# Shaping a nanobody against a UspA domain-containing protein

This site on a UspA domain-containing protein poses a mixed chemical problem. Acidic side chains on helices and a loop lie beside a proline and a β-strand that offers both backbone hydrogen bonds and nonpolar side chains. A binder must cover the nonpolar surface while compensating the polar groups for any water it displaces.

Target sequence: MNKILIPIDQSEHSMKSFEYADQLYEKYQSEITVLNVQKKVYDGDKPADEILKRAEEYFNRREIPVVLRAEKTNDIAEKILEISEKDGFDLIIMTSHGMNAGKRLRLGSVTNKVVYHVKTPILVVK

Starting nanobody (VHH): QVQLVESGGGSVQAGGSLRLSCAASGSIFSRLNMGWYRQAPGKQRELVAAIRPSGRTKYADFVKGRFTISRDNAKNTVYLQMNSLKPEDTAVYYCKAVETVTYSGGAIGAYWGQGTQVTVSS

A model of the two together, with the target as the first chain:
């Protein structure tokens, strides 16, 4: 388990993904990339650097190496799939929840699209 | 840019000891995650030991207390003390350094030394 990709959005659900990556780093010294992908046109999201700050704080405090990456695109799920394949990731860790309201959320639309098309092993955390 | 130079390899009889050294330059050593990996002929490169900036260590299961990783931040050097060596420890040993945080699109800041040969004869 060499390379781990963690796509995140501005929701509060990312902590479980970081915890699993922490455990994998402890065991395998995995390379961790935290990725924020946003749509080019709409800017209702927080700036990518603000979203990625949570990951920086989590991993830096624990002395775990991390790559913080931001992308803008017209199709978020496609960009995640493209990066996972072209950059040779061995595992994707995503949350089951997106930015949808309520506690009874289904898989977020991005996670659902990634799961349907992905060729890389994926861990969906709740 | 981080440059890594390993030394201390060589030939030793089973049961013997060797101390590997890896001198680092080109970055703030005290902030680097350091590690030793090994690769025997026909095998995949595998972790031997790692040490975080804080000094927290991790060992592969096959080490079983025989090896000790340490760091000297004043000398920008990481060490691997290898005791009770066995013929199956024969491999090229590589030093690895990893930067803690890398921003934007880049690959992780990971650097490898050229390797030093360790040969353990029965």
């Amino acid at each position: 388990m060499n390379k781990i990709l963690i796509p995140i959005d501005q929701s509060e659900h990312s902590m479980k993904s970081f915890e699993y990556a922490d455990q994998l780093y402890e065991k395998y010294q995995s390379e961790i990339t935290v990725l924020n992908v946003q749509k080019k046109v709409y800017d209702g999201d927080k700036p990518a650097d603000e979203i990625l700050k949570r990951a920086e704080e989590y991993f830096n405090r624990r002395e775990i190496p991390v790559v913080l990456r931001a992308e803008k695109t017209n199709d978020i799920a496609e960009k995640i799939l493209e990066i996972s394949e072209k950059d040779g990731f061995d595992l994707i860790i995503m949350t089951s929840h997106g930015m949808n309201a309520g506690k009874r959320l289904r898989l977020g639309s991005v996670t659902n699209k990634v799961v349907y098309h992905v060729k890389t092993p994926i861990l969906v955390v709740k | 840019q981080v440059q890594l130079v390993e030394s201390g390899g060589g030939s030793v009889q089973a049961g013997g000891s060797l101390r590997l050294s890896c001198a680092a330059s080109g970055s703030i050593f005290s902030r680097l995650n350091m590690g030793w990996y090994r690769q025997a002929p026909g095998k995949q490169r595998e972790l031997v030991a790692a040490i975080r900036p804080s000094g927290r260590t991790k060992y592969a299961d096959f080490v079983k207390g025989r090896f000790t990783i340490s760091r000297d931040n004043a000398k920008n050097t990481v060490y691997l003390q290898m005791n009770s060596l066995k013929p199956e420890d024969t491999a090229v040993y590589y030093c690895k350094a990893v930067e803690t945080v890398t921003y934007s699109g880049g690959a992780i800041g990971a650097y490898w030394g050229q390797g030093t040969q360790v040969t353990v004869s029965s």

All structures and binding effects here come from computation, not experiment. Residues are numbered sequentially along each chain, without an antibody numbering scheme.

Initially, the binder's CDR2 faces target Glu26 and Glu63, CDR1 meets target Pro65, and CDR3 runs along the target strand from Val66 to Leu68. Every change is made in the binder, and each variant is compared with the baseline, the best design so far.

## Gly106Lys

Gly106Lys leaves predicted binding about the same. This CDR3 glycine only grazes target Val67, and lysine adds equally marginal contact with target Arg69 and Asp87. The new charge forms no salt bridge, and the starting design remains the baseline.

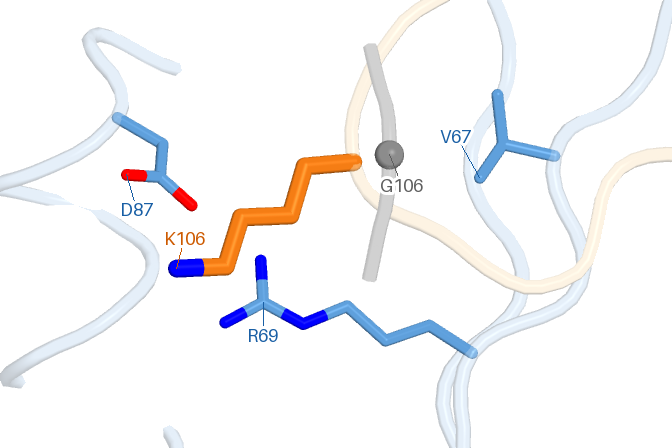
Gly106Lys near target Val67, Arg69 and Asp87, with the old side chain gray, the new one orange and target residues blue. Here and below, any dashes link polar atoms that lie close in one sampled model; some don't hold up in repeat predictions, and the text doesn't count them.

## Pro53Trp + Val98Ile

Pro53Trp + Val98Ile is predicted to weaken binding greatly. In the baseline, CDR2 Pro53 rests against target Glu63 and CDR3 Val98 against target Pro65. Larger side chains may crowd these contacts, but the variant has no reliable modelled pose in which to check this.

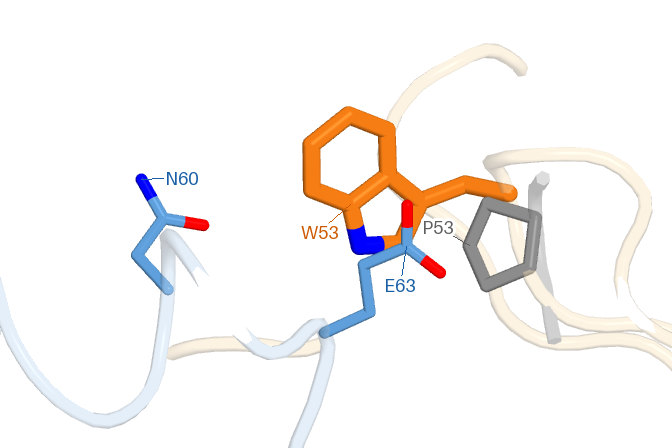
Pro53Trp beside target Asn60 and Glu63.

## Thr102Val + Tyr103Arg

With Thr102Val + Tyr103Arg in CDR3, computed binding is essentially unchanged. Valine preserves threonine's backbone hydrogen bonds to target Val66 and Leu68 and its packing against Val67. Where tyrosine skims target Leu68, arginine lies against it and forms salt bridges with target Asp49 and Glu56. The cost of desolvating and ordering these charges may offset their attraction. Neither change is kept.

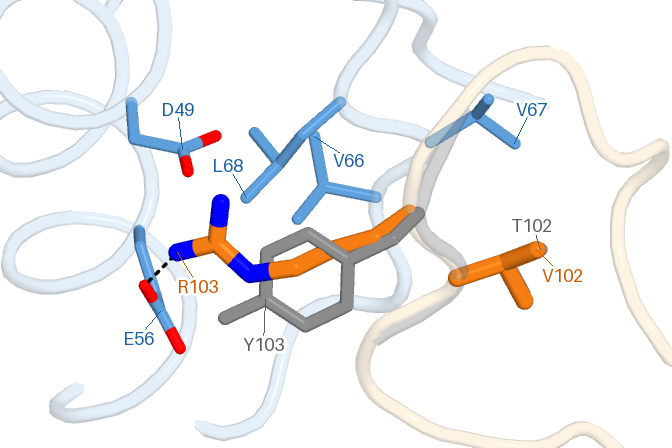
Thr102Val + Tyr103Arg with target Asp49, Glu56 and Val66 through Leu68.

## Pro53Tyr + Glu99Phe

Predicted affinity decreases sharply with Pro53Tyr + Glu99Phe. Aromatic rings replace the proline that meets target Glu63 and a CDR3 glutamate that brushes target Pro65, and the binder can no longer be placed with confidence. Proline's compact, rigid ring may help shape CDR2, though its loss is again accompanied by a second change.

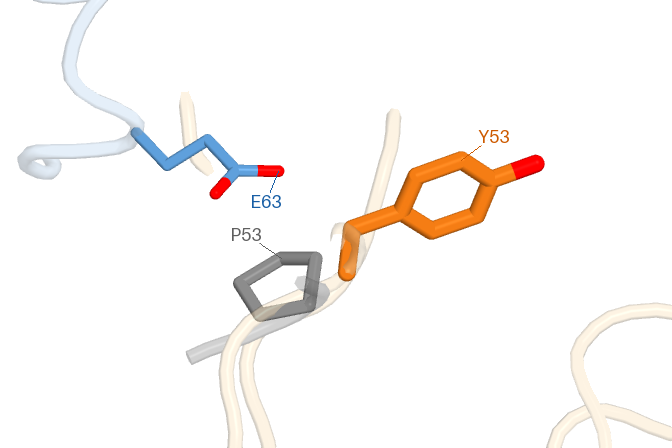
Pro53Tyr next to target Glu63.

## Asn33Val + Tyr103Thr

The Asn33Val + Tyr103Thr variant is predicted to bind better and becomes the baseline. In CDR1, valine gives up asparagine's hydrogen bond to the target Glu63 backbone but stays against target Pro65. In CDR3, threonine settles onto target Leu68, which tyrosine hardly contacts. A nonpolar partner for the proline ring and a closer fit at the leucine are both plausible benefits, and this pair alone cannot separate them.

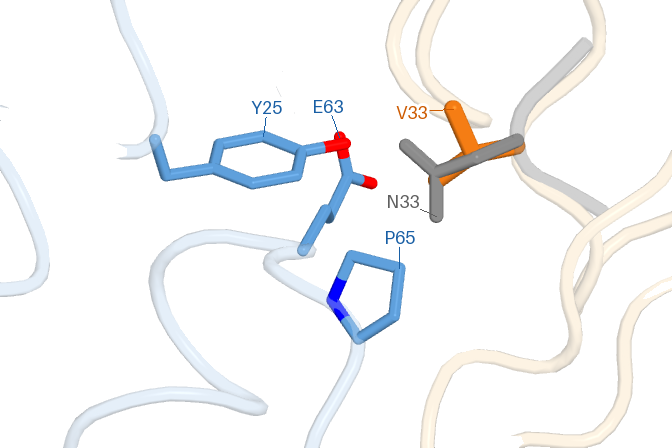
Asn33Val among target Tyr25, Glu63 and Pro65.

## Arg52Ala + Pro53Ala

Arg52Ala + Pro53Ala is computed to be highly unfavorable. The baseline's CDR2 Arg52 lies against target Tyr25 and Glu63, forms a salt bridge with Glu26 and donates a hydrogen bond to the Arg62 backbone. Alanine has neither the reach nor the charge for this, and the proline resting on target Glu63 is removed as well. No dependable pose emerges, plausibly because CDR2 has lost its anchor.

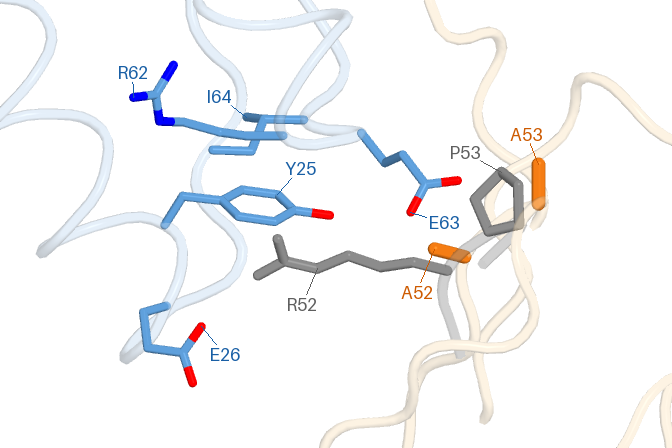
Arg52Ala + Pro53Ala facing target Tyr25, Glu26, Arg62 and Glu63.

## Val33Ile + Gly106Gln

Computed binding goes down with Val33Ile + Gly106Gln. The contacts do not explain why: binder residue 33 still meets target Pro65, and residue 106 still only skims target Val67. Since lysine is tolerated at 106 in the starting design, isoleucine's extra bulk is the likelier cause, although it is not tested alone.

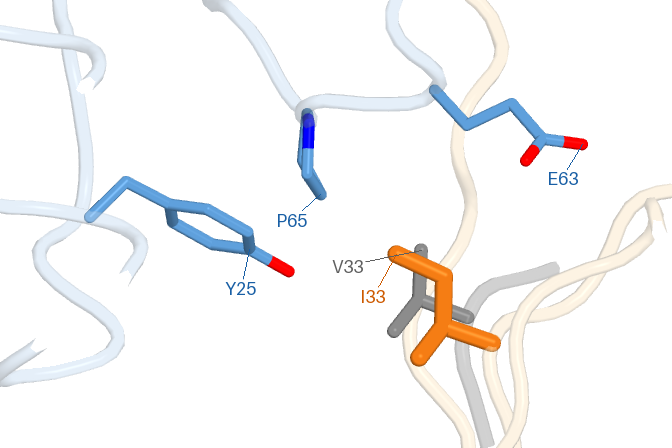
Val33Ile with target Tyr25, Glu63 and Pro65.

## Val101Thr + Gly106Thr

The nanobody carrying Val101Thr + Gly106Thr is predicted to bind far worse. Before the changes, binder Val101 leans on target Asn60 and Gly106 lightly touches target Val67; afterward, the pose is too uncertain to assign contacts. Added polarity at 101 or a β-branched residue in place of flexible glycine could each disturb CDR3.

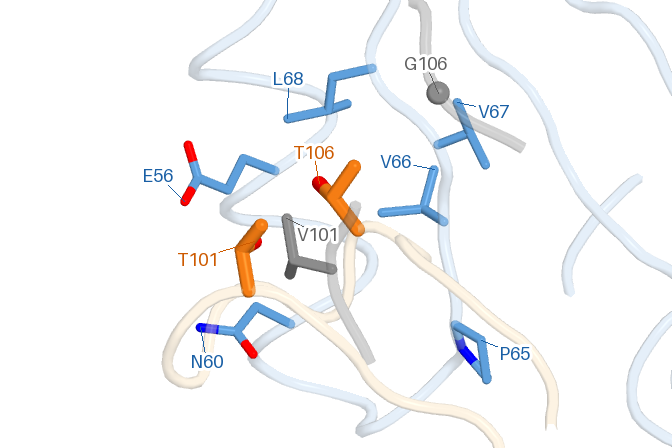
Val101Thr + Gly106Thr laid onto the earlier design's pose, near target Glu56, Asn60 and Pro65 through Leu68.

## Arg56Asn

Arg56Asn is predicted to weaken binding. This CDR2 arginine forms a salt bridge with target Glu26, whereas the shorter, neutral asparagine finds no lasting partner. Binder Ile108 also loses contact with target Val66. The charge pair appears to matter even though binder Arg52 engages the same glutamate, and Arg56 stays.

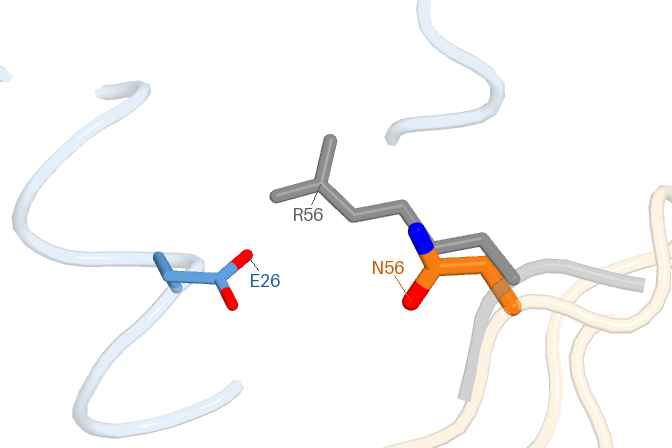
Arg56Asn opposite target Glu26.

## Thr102Ser

Predicted affinity holds roughly steady with Thr102Ser, which is not adopted. Serine sits against target Val67, but threonine's backbone hydrogen bonds to target Val66 and Leu68 are no longer seen. Elsewhere, binder Lys58 gains contact with target Lys27 and binder Ile108 leaves target Val66. These shifts may approximately balance.

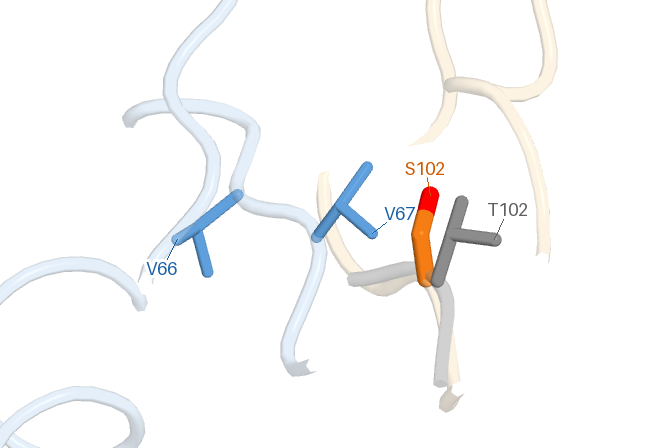
Thr102Ser alongside target Val66 and Val67.

## Thr100Leu

Thr100Leu is predicted to strengthen binding. This CDR3 position keeps its backbone hydrogen bond to target Val66, and leucine adds packing against target Glu63 and Pro65. Covering the proline ring and the glutamate's methylene groups probably outweighs binder Ile108's lost contacts with target Pro65 and Val66. Leu100 joins Val33 and Thr103 in the baseline.

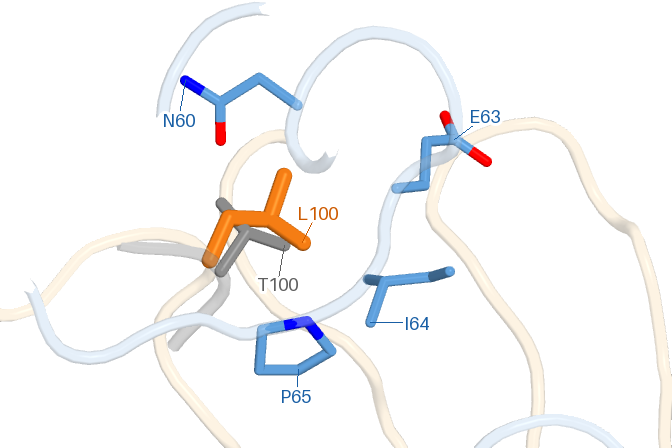
Thr100Leu with target Asn60, Glu63, Ile64 and Pro65.

## Val98Ala + Gly105Thr

Together, Val98Ala + Gly105Thr are computed to be unfavorable. Alanine still reaches target Pro65, and threonine brushes target Arg69, Ala70 and Glu71 where glycine has no stable contact. Binder Ser104 gains a backbone hydrogen bond to target Leu68, but binder Arg52, Leu100 and Ile108 lose packing against target Tyr25, Pro65 and Glu31, respectively. A smaller residue at 98 may let the surrounding interface shift.

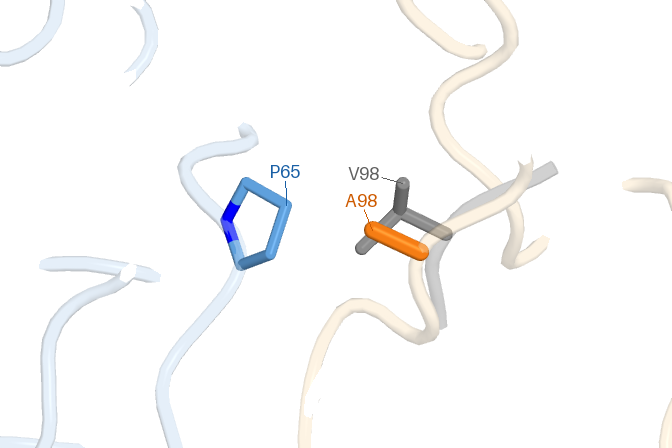
Val98Ala beside target Pro65.

## Thr103Tyr

Restoring the original residue with Thr103Tyr makes little difference to computed binding. Tyrosine retains contact with target Leu68 and both touches and hydrogen-bonds to target Glu56, while binder Ser104 gains a backbone bond to Leu68. The baseline keeps threonine. This indifference suggests that Asn33Val supplies the earlier paired gain, with the caveat that Leu100 is now present.

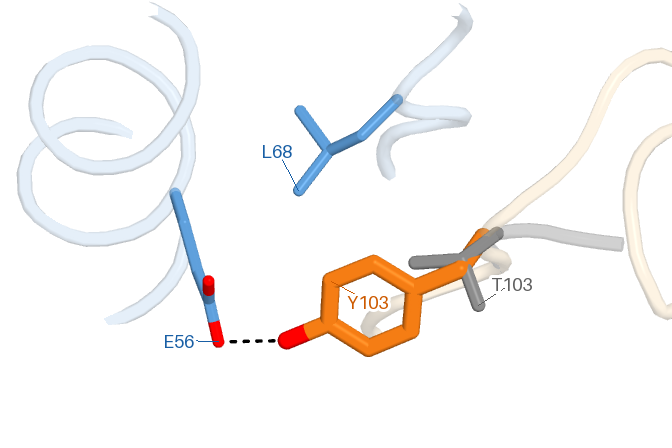
Thr103Tyr near target Glu56 and Leu68.

## Gly105Thr

On its own, Gly105Thr is computed to be about neutral and is not retained. This CDR3 position goes from no persistent contact to a glancing one with target Arg69. The result points to Val98Ala, alone or through the combination, as the source of the loss when the two are paired.

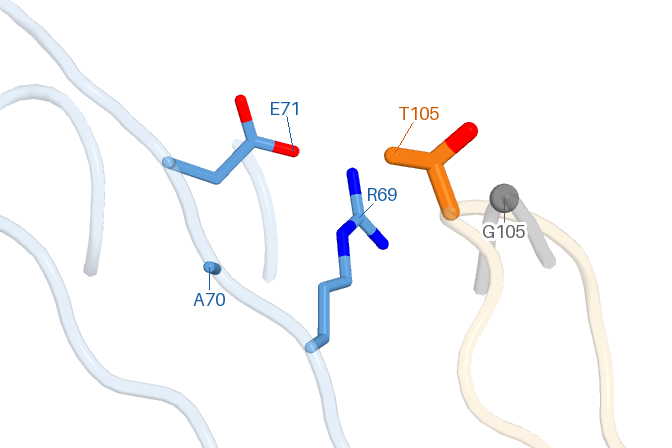
Gly105Thr with target Arg69, Ala70 and Glu71.

## Thr102Val

The Thr102Val variant is predicted to bind about as well as the baseline, which stays unchanged. Packing against target Val67 drops away, but the backbone hydrogen bonds to target Val66 and Leu68 persist. Valine resembles threonine in shape and lacks its hydroxyl, so that group seems dispensable here.

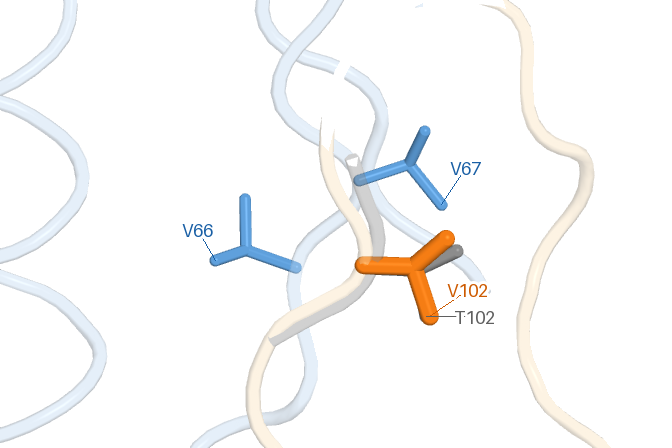
Thr102Val along target Val66 and Val67.

## Leu100Ile + Ile108Arg

Leu100Ile + Ile108Arg has little effect on predicted affinity. Isoleucine keeps the contact with target Glu63 and the backbone bond to Val66, while exchanging target Pro65 for Asn60. In CDR3, Arg108 preserves packing against target Glu31 and Val67, adding a salt bridge to Glu31 and a hydrogen bond to the target Ile32 backbone.

Meanwhile, binder Val101 gains contact with target Asn60, and binder Lys58 loses its bond to the target Glu26 backbone. Gains and losses may cancel, and neither change is carried forward.

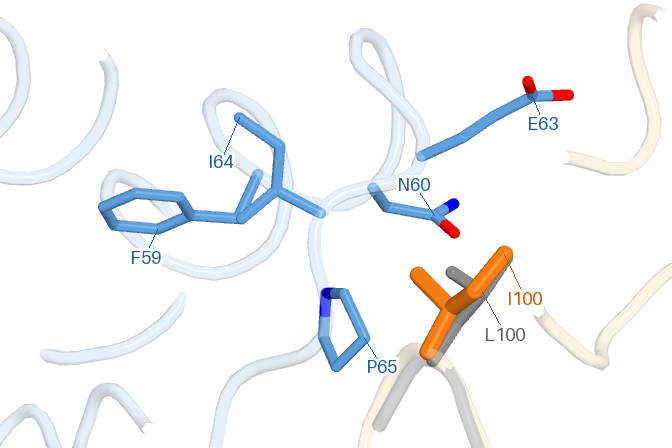
Leu100Ile among target Phe59, Asn60, Glu63, Ile64 and Pro65.

## Leu100Phe + Val101Ile

Computed binding goes down steeply with Leu100Phe + Val101Ile. Phenylalanine covers target Asn60 as well as Glu63 and Pro65, but loses the backbone hydrogen bond to Val66. Binder residue 101 moves from target Leu68 to Asn60, and binder Thr103 also leaves Leu68. The added bulk may pry CDR3 away from the strand, with either change potentially contributing.

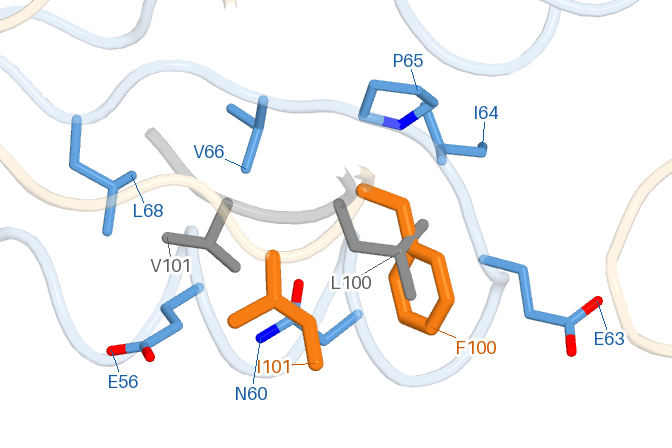
Leu100Phe + Val101Ile near target Asn60, Glu63, Pro65, Val66 and Leu68.

## Arg56Asn + Leu100Tyr

With Arg56Asn + Leu100Tyr, the nanobody is predicted to bind much worse. Asparagine reduces the salt bridge with target Glu26 to a faint contact. Tyrosine, like phenylalanine, lies across target Asn60, Glu63 and Pro65 without the backbone bond to Val66. Binder Ile108 regains target Pro65, but target Leu68 loses its backbone bond with binder Thr102 and its packing with Thr103. The decline exceeds that of Arg56Asn alone on an earlier baseline, suggesting that an aromatic ring at 100 disrupts strand pairing.

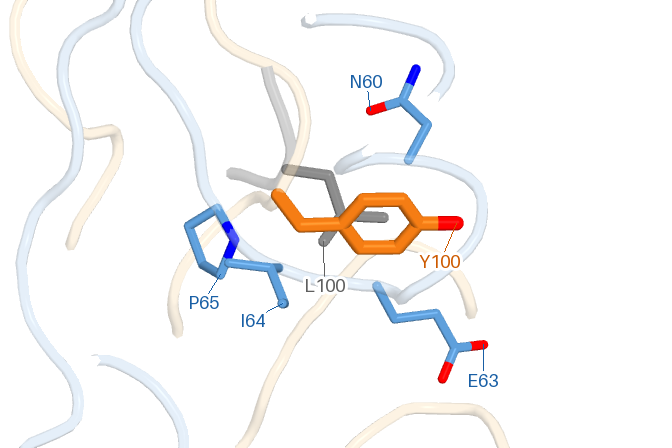
Leu100Tyr with target Asn60, Glu63, Ile64 and Pro65.

## The final design: Asn33Val + Thr100Leu + Tyr103Thr

The best design carries Asn33Val + Thr100Leu + Tyr103Thr. It is predicted to bind far better than the starting nanobody, and its interface is modelled with confidence.

Final sequence: QVQLVESGGGSVQAGGSLRLSCAASGSIFSRLVMGWYRQAPGKQRELVAAIRPSGRTKYADFVKGRFTISRDNAKNTVYLQMNSLKPEDTAVYYCKAVELVTTSGGAIGAYWGQGTQVTVSS

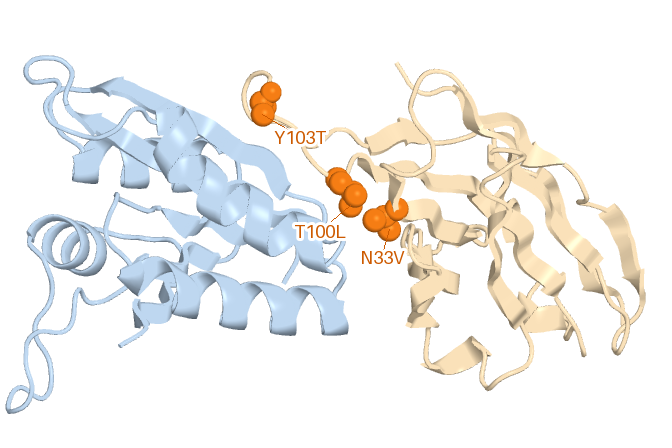
The whole final complex, with the target pale blue, the binder pale orange and side chains that differ from the start as orange spheres.

## What this target wants from a binder

The predictions favor aliphatic side chains of the right size around target Pro65: valine at binder positions 33 and 98, and leucine at 100, where isoleucine is tolerated alongside Ile108Arg. At the acidic patch, they favor keeping binder Arg52 and Arg56 paired with target Glu26, and Pro53 against target Glu63, although only Arg56 is tested alone.

Along the target strand, the favored arrangement has binder positions 100 and 102 making backbone hydrogen bonds. Position 102 accepts threonine, valine or serine, the last even without those bonds, while 103 accepts threonine or tyrosine against target Leu68. Variants with extra salt bridges from binder 103 or 108 bring no net predicted gain, nor do glancing contacts from 105 or 106.

The predictions argue against removing the CDR2 arginines and, on evidence from paired changes, against replacing binder Pro53 or Val101, enlarging Val33, resizing Val98 or placing an aromatic ring at 100. They favor added nonpolar contact where it leaves the strand pairing and existing salt bridges intact.